The target is an antitoxin from Bacillota. Its binding site lies mainly in the C-terminal half of the chain, where a long helix leads through a loop into a short strand and a last, short helix. The binder is an 89-residue miniprotein with three helices and one short strand.

Target sequence: MLQIKPVSELRNYNKVLDKVKKDEPVFLTKNGYGKFAIIDIEEYDEFSAALELLNKLKKAEKSKHYNFDDVKGELFN

Starting binder: PPRLLSRREARRVKRQMRRSLRKLERVANQIHGVLVPEFAIDLSRETISAARGVIADPNPDEDTAAHASRLTAQIAVLIAYLRRLAREQ

Predicted starting complex, target first:
Amino acid sequence: MLQIKPVSELRNYNKVLDKVKKDEPVFLTKNGYGKFAIIDIEEYDEFSAALELLNKLKKAEKSKHYNFDDVKGELFN
Amino acid sequence: PPRLLSRREARRVKRQMRRSLRKLERVANQIHGVLVPEFAIDLSRETISAARGVIADPNPDEDTAAHASRLTAQIAVLIAYLRRLAREQ
């Protein structure tokens, strides 16, 4: 469910924060435009880690490659 | 200190972790003749080792659950990456 609230609702911040759960961020509008998001800190950590990982994998494509068939048995034994 | 997980919570976290690992293994076994960079192999090894650590943890707590959630996302990235390499090669 998309939770959109004006920034002015932070006057009662506990009510706003109580709505924030994993997969349920609160989006804050200023003058009718989306400006901030309040998200669960664990969810933010997951997003941040996943983005960092994708960037590392992209950079690694410039490095030495191996045939995955040769290593996958080791990975799962 | 972080709260210990209930027995039910611990079972759920470990079951999800096992499911994620099995999916990665299935995908790895489905791709053939794919060249993979060394970093992705090292990351896969580290990720699998950490996931097994979560499964084996006798006293999981809230930090364990958070770590498991991050590992699940990391495994999803690895799966998507492997599938992309397979399509491109």

All structures here are computed, and every verdict on binding rests on a prediction rather than a measurement. Each swap changes a binder residue in the best design so far.

## Variant 1: His32Lys and Pro37Leu

His32, in a binder loop, grazes target Asp69 and Lys72, while Pro37, in the binder's strand, rests on target Ala60 and His65. Following His32Lys and Pro37Leu, the complex shows impaired predicted binding, and the starting design stays. No reliable pose emerges, so contacts cannot explain the loss.

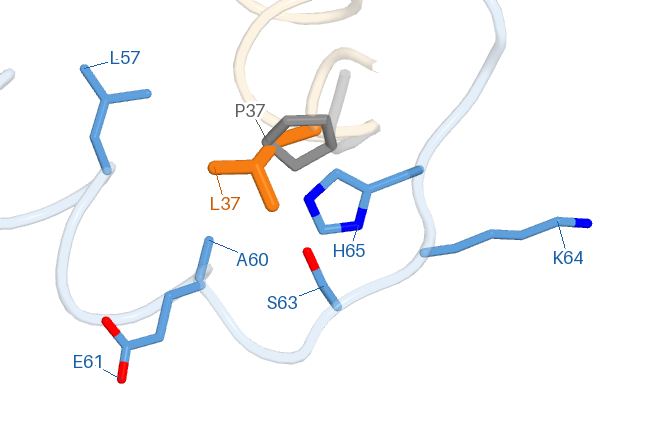
Pro37Leu near target Ala60 and His65, with the old side chain gray, the new one orange and target residues blue. Each close-up shows one of several predicted models, with close polar atoms joined by dashes; the text goes by what most predictions agree on, which may be fewer bonds.

## Variant 2: Ser69Lys

Ser69, in the binder's third helix, hydrogen-bonds to target Lys22 and Glu46. Ser69Lys leaves the design an equally good binder in the prediction and is not kept. The lysine gives up those bonds and puts a positive charge near target Lys22, which suggests that the serine's bonds contribute little.

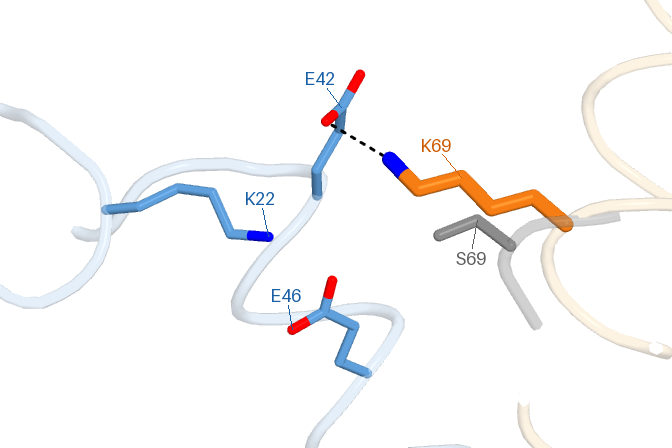
Ser69Lys beside target Lys22, Glu42 and Glu46.

## Variant 3: Ser44Arg and Val77Phe

Ser44, in the binder's second helix, touches target Leu75, and Val77, in the third, sits against target Ala50, Leu53 and Leu54. The variant with Ser44Arg and Val77Phe is predicted to perform worse than the best design so far and is dropped. Its placement is uncertain. Both swaps add bulk at packed positions, so crowding at either is plausible.

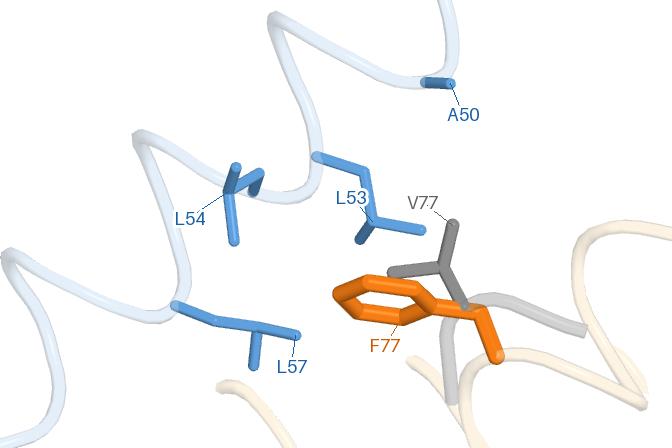
Val77Phe with target Ala50, Leu53, Leu54 and Leu57.

## Variant 4: Arg52Ala and Gln74Leu

The binder's second helix uses Arg52 to hydrogen-bond to the backbone of target Phe76, and its third lays Gln74 on target Leu53. Arg52Ala with Gln74Leu yields a binder expected to grip less firmly, so neither is kept. There is no dependable pose to inspect. Alanine cannot supply arginine's side-chain bond, but either swap could be responsible.

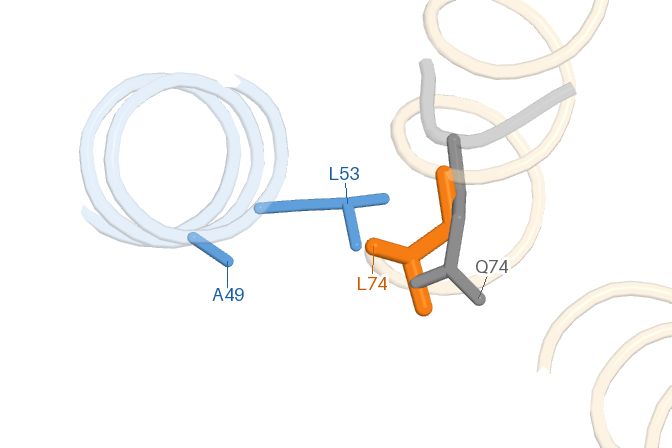
Gln74Leu next to target Ala49 and Leu53.

## Variant 5: Pro37Leu and Leu82Phe

Binder Pro37 contacts target Ala60 and His65, and Leu82, in the binder's third helix, contacts target Phe68. After Pro37Leu and Leu82Phe, modelled binding is impaired, and the pair is discarded.

Both new side chains keep those partners, and Leu37 also reaches target Glu61 and Ser63. However, binder Arg84 loses its salt bridge to target Glu61, and binder Ile31 leaves target Phe68. These losses may outweigh the added contacts.

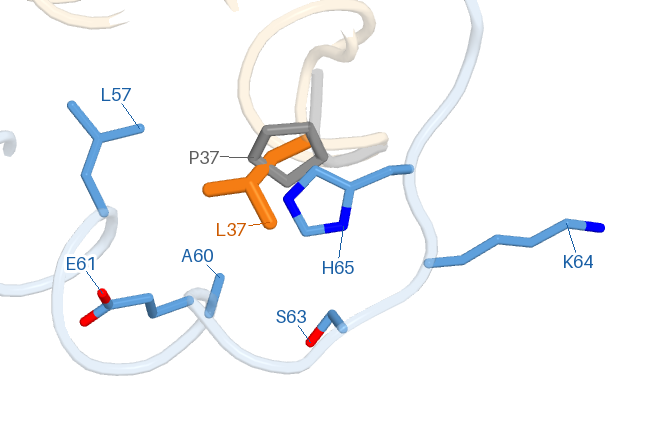
Pro37Leu among target Ala60, Glu61, Ser63 and His65.

## Variant 6: Glu25Leu

Glu25, in the binder's first helix, lies against target Phe76. Glu25Leu leaves predicted binding about as strong and is not adopted. Leucine retains the contact and binder Asn29 joins it, but binder Leu24 and Ile48 lose the ring. The packing seems to be rearranged without net benefit.

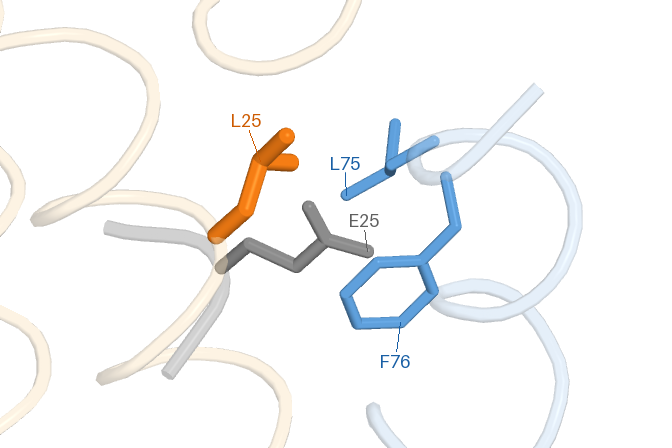
Glu25Leu beside target Leu75 and Phe76.

## Variant 7: Arg45Val

Arg45, in the binder's second helix, forms a salt bridge with target Glu74 and leans on target Leu75. The Arg45Val variant is predicted to perform on par with the best design so far, which stays. Valine preserves only the Leu75 contact, suggesting that the salt bridge is dispensable.

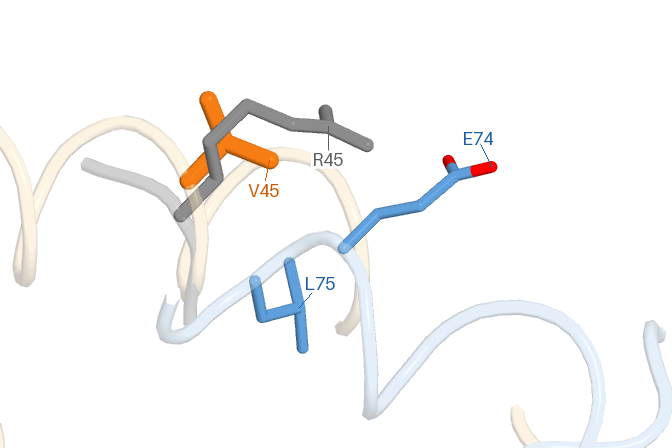
Arg45Val with target Glu74 and Leu75.

## Variant 8: Ile48Leu and Leu82Tyr

Ile48, in the binder's second helix, meets target Leu75 and Phe76, while binder Leu82 meets target Phe68. Ile48Leu with Leu82Tyr yields a binder computed to grip about as firmly, and neither is retained. Both positions keep their partners, and the hydrogen bond from binder Arg52 moves to the backbone of target Leu75. These hydrophobic contacts apparently tolerate some change of shape.

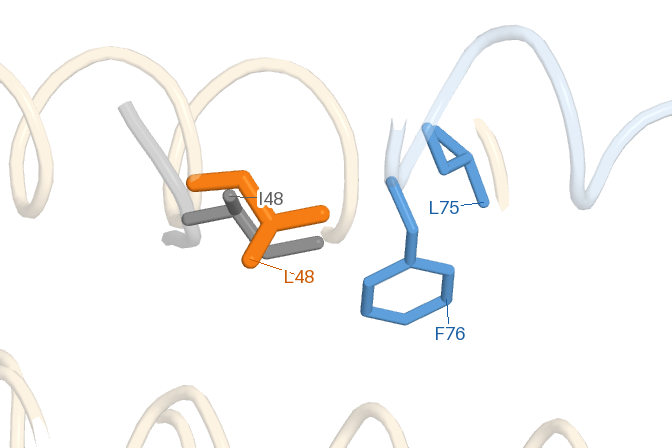
Ile48Leu against target Leu75 and Phe76.

## Variant 9: Glu25Leu and Arg70Thr

Binder Glu25 touches target Phe76, whereas Arg70, in the binder's third helix, has no lasting partner. Following Glu25Leu and Arg70Thr, predicted binding is essentially unchanged, and the starting design remains. Leu25 only brushes the ring, and Thr70 makes no stable contact, so neither appears to add useful packing.

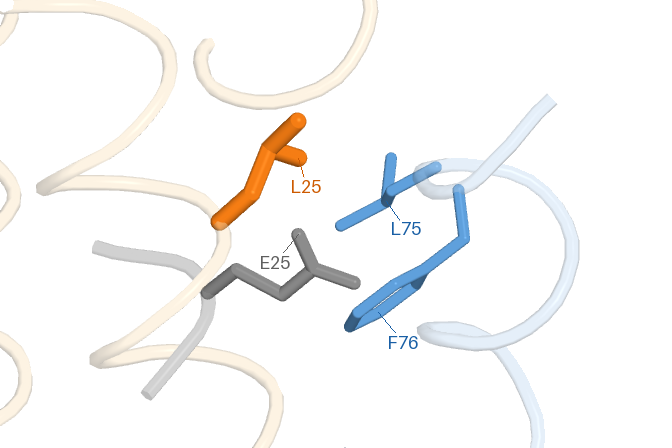
Glu25Leu near target Leu75 and Phe76.

## Variant 10: Glu38Trp and Ser69Gly

Glu38 begins the binder's second helix, resting on target Tyr66 and sharing a backbone hydrogen bond with target Lys64. Binder Ser69 bonds to target Lys22 and Glu46. Glu38Trp and Ser69Gly leave the design a stronger predicted binder, and both are carried forward.

Trp38 stays on target Tyr66 without the backbone bond, and Gly69 scarcely reaches the serine's former partners. The contacts do not explain the gain, and neither swap can be credited alone.

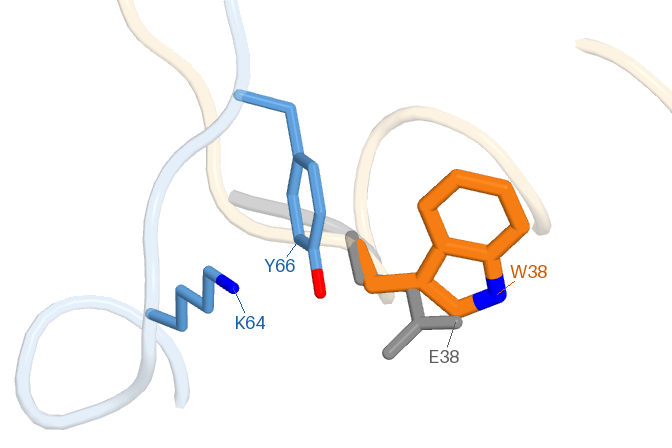
Glu38Trp with target Lys64 and Tyr66.

## Variant 11: Arg70Ile

In the best design so far, binder Arg70 lies against target Glu46. The Arg70Ile variant is predicted to perform better than that design and replaces it.

Isoleucine covers both Glu46 and Ala49 on the target's long helix. Farther away, binder Trp38 gains backbone bonds to target Ser63 and Lys64, while binder Phe39 loses target Lys56 and Leu57. This single swap accounts for the gain, probably because isoleucine offers a compact nonpolar surface that flexible arginine and smaller, polar threonine lack.

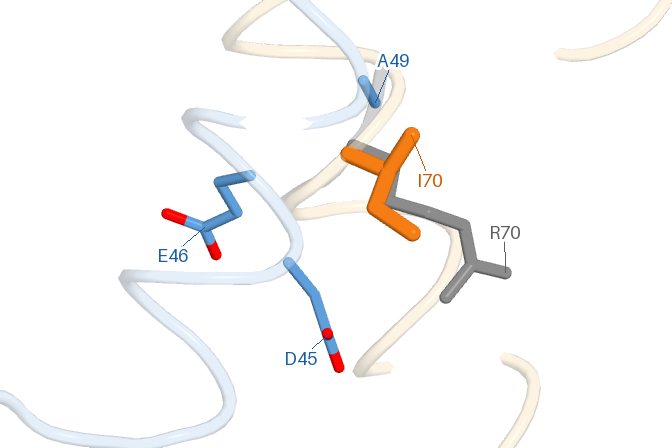
Arg70Ile beside target Asp45, Glu46 and Ala49.

## Variant 12: His32Lys and Gly69His

Binder His32 lightly touches target Asp69 and Lys72, and binder Gly69 just reaches target Glu46. His32Lys with Gly69His yields a binder expected to grip far less firmly, and both are rejected.

Lys32 remains peripheral. His69 hydrogen-bonds to target Lys22 and Glu46, but binder residues 38 and 39 lose their backbone bonds to target Ser63. The new bonds may come at the expense of fit elsewhere. Bulk alone is a doubtful explanation, since lysine is tolerated in place of Ser69, and His32Lys may contribute.

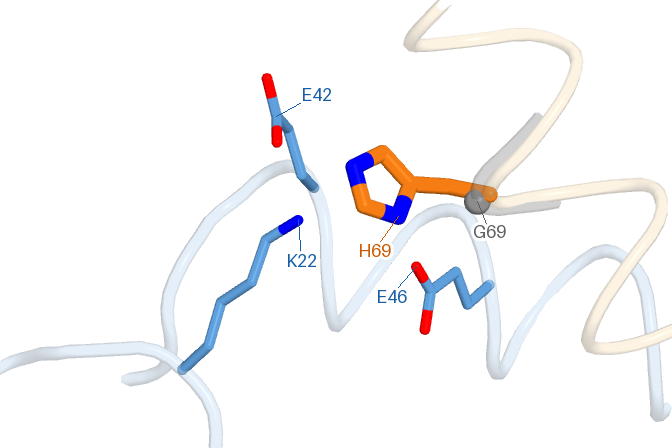
Gly69His with target Lys22, Glu42 and Glu46.

## Variant 13: Pro37Ile and Leu78Met

Binder Pro37 now contacts target Ala60, Glu61 and His65, and Leu78, in the binder's third helix, spans target Leu53 and Leu57. Following Pro37Ile and Leu78Met, the complex shows weaker computed binding, so neither is kept.

Ile37 holds the same partners, but Met78 loses target Leu57, and binder Trp38 loses its backbone bonds to target Ser63 and Lys64. Proline's ring may help shape the neighbouring backbone, although poorer packing by methionine could also matter.

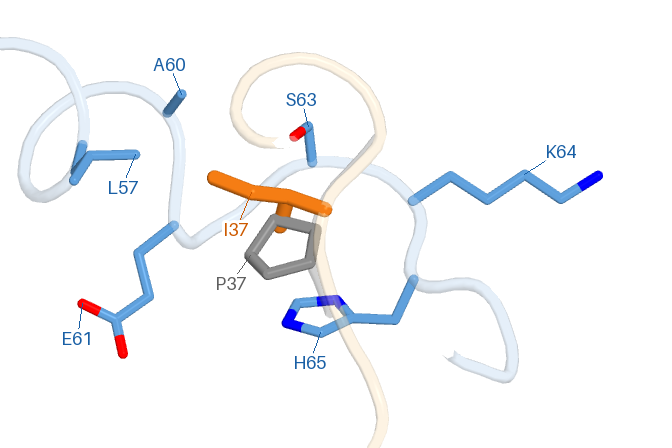
Pro37Ile near target Ala60, Glu61 and His65.

## Variant 14: Trp38Glu and Phe39Gly

Binder Trp38 rests on target Tyr66 and makes backbone bonds to target Ser63 and Lys64. Its neighbour Phe39 touches target Ala60 and Ser63, with a backbone bond to the latter. Trp38Glu and Phe39Gly leave the design a stronger binder in the prediction, and both are carried forward.

The restored Glu38 makes the same contacts as tryptophan. Gly39 keeps its backbone bond, and binder Ile41 regains target Tyr66. Removing the ring may let this segment settle against the target's loop, though neither swap is tested alone.

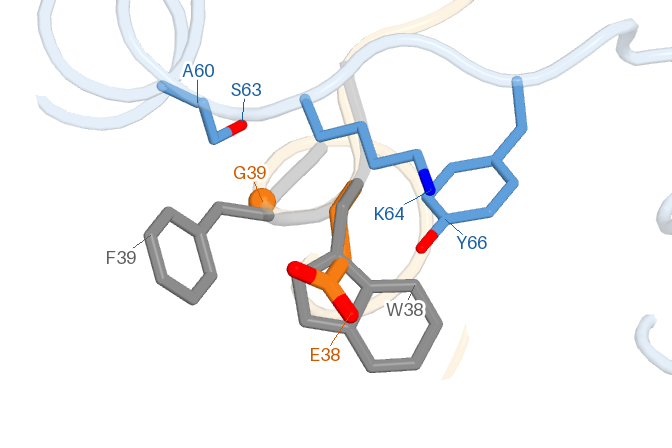
Trp38Glu and Phe39Gly with target Ala60, Ser63, Lys64 and Tyr66.

## Variant 15: Leu43Pro and Ile48Pro

Within the binder's second helix, Leu43 contacts target Leu53, Lys56 and Leu57, and Ile48 contacts target Leu75 and Phe76. The variant with Leu43Pro and Ile48Pro is predicted to perform far worse than the best design so far and is dropped. It cannot be placed with confidence. Proline lacks the amide hydrogen needed inside a helix, so these swaps probably distort the helix itself.

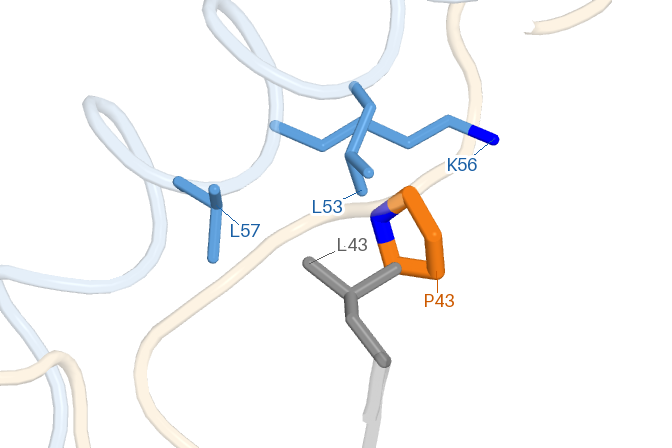
Leu43Pro, with the variant laid onto the earlier design's pose, near target Leu53, Lys56 and Leu57.

## Variant 16: Ile31Trp

Ile31, in the loop before the binder's strand, touches target Phe68 and makes a backbone bond to target Lys72. Ile31Trp yields a binder modelled to grip about as firmly and is not adopted. Tryptophan loses the packing but keeps the bond, suggesting that this side-chain contact is not essential.

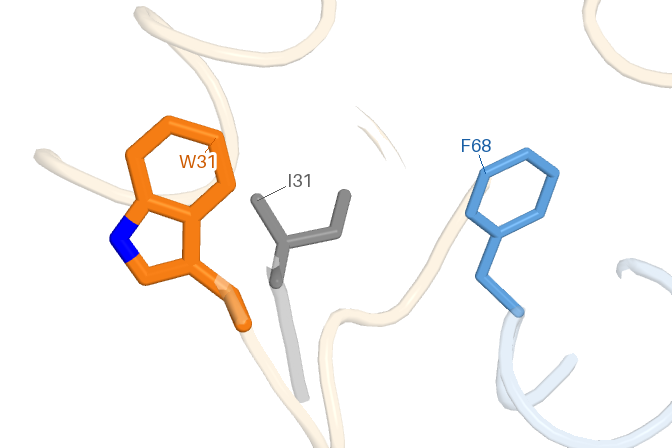
Ile31Trp beside target Phe68.

## Variant 17: Val36Tyr and Arg84Asn

Val36, in the binder's strand, pairs its backbone with target Tyr66 and touches target Phe68. Arg84, in the binder's third helix, forms a salt bridge with target Glu61. Following Val36Tyr and Arg84Asn, predicted binding is about the same, and neither is kept. Tyr36 preserves both interactions, while Asn84 loses contact. The strand pairing appears to accommodate a larger side chain, and the salt bridge seems expendable.

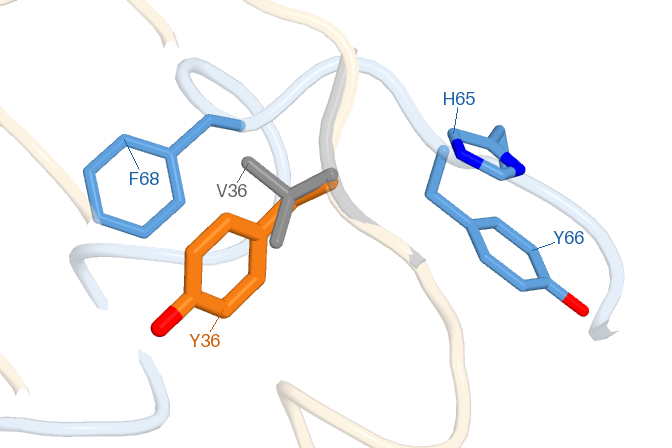
Val36Tyr with target His65, Tyr66 and Phe68.

## Variant 18: Pro37Asn and Ile41Tyr

Binder Pro37 sits on target Ala60, Glu61 and His65, and Ile41, in the binder's second helix, sits on target Tyr66 and Val71. Pro37Asn and Ile41Tyr leave the design a far weaker predicted binder and are discarded.

Asn37 loses target Glu61. Tyr41 adds hydrogen bonds to target Glu74 and the Val71 backbone, while binder Arg45 loses its salt bridge. The new bonds may not repay the cost of burying polar groups or giving up proline's rigidity.

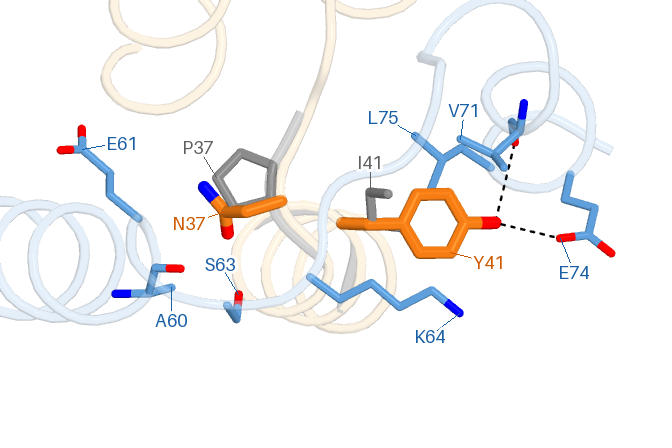
Pro37Asn and Ile41Tyr among target Ala60, Glu61, Val71, Glu74 and Leu75.

## Variant 19: Arg45Asn and Arg52Ile

Binder Arg45 engages target Glu74 and Leu75, and binder Arg52 bonds to the backbone of target Phe76. The variant with Arg45Asn and Arg52Ile is predicted to perform far worse than the best design so far and is rejected.

Neither new residue holds a contact, the pose shifts, and binder Ala28 and Ser44 lose contacts with the target's last helix. Since valine is tolerated at position 45, the likely cause is lost packing there, the missing Arg52 bond, or both.

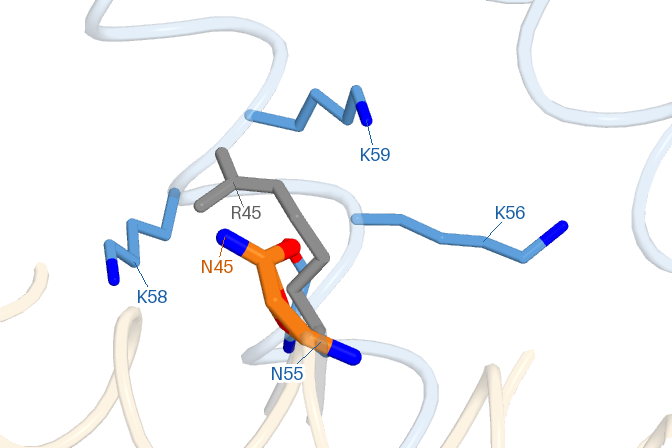
Arg45Asn, with the old binder laid onto the new pose, near target Asn55, Lys56, Lys58 and Lys59.

## What the target wants

The best design overall is variant 14. It differs from the start by Phe39Gly, Ser69Gly and Arg70Ile, and is predicted to bind far better, with a confidently modelled interface.

Final binder: PPRLLSRREARRVKRQMRRSLRKLERVANQIHGVLVPEGAIDLSRETISAARGVIADPNPDEDTAAHAGILTAQIAVLIAYLRRLAREQ

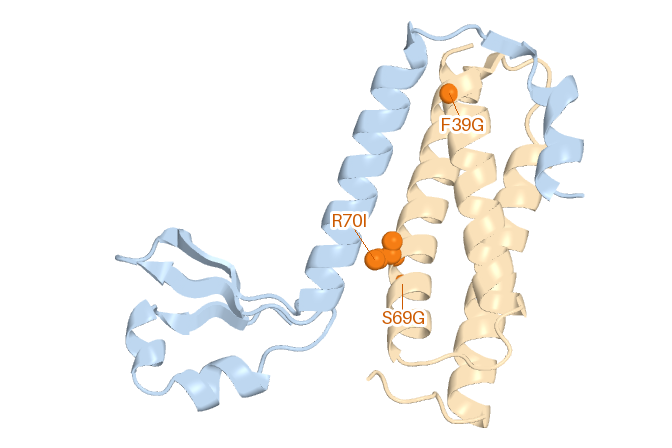
The final complex, with the target pale blue, the binder pale orange and the side chains that differ from the start as orange spheres.

The predictions favor backbone pairing between two largely hydrophobic patches. Binder Val34, Val36 and Glu38 pair with target Phe68, Tyr66 and Lys64. On one side, binder Leu43, Val77, Leu78 and Tyr81 cover the leucines of the target's long helix, and a nonpolar Ile70 extends this patch to target Ala49. On the other, binder Leu24, Ala28, Ile41, Ile48 and Leu82 supply nonpolar surfaces for target Phe68, Val71, Leu75 and Phe76.

They also favor a binder with proline at 37, glycine at 39 and 69, a side chain at 45 that packs against target Leu75, and arginine at 52, although these preferences rest on paired swaps. The salt bridges from binder positions 45 and 84 appear optional. The predictions argue against prolines within the second helix, added bulk at 44 and 77 together, and changes that gain side-chain hydrogen bonds while disturbing the backbone bonds at the target's loop.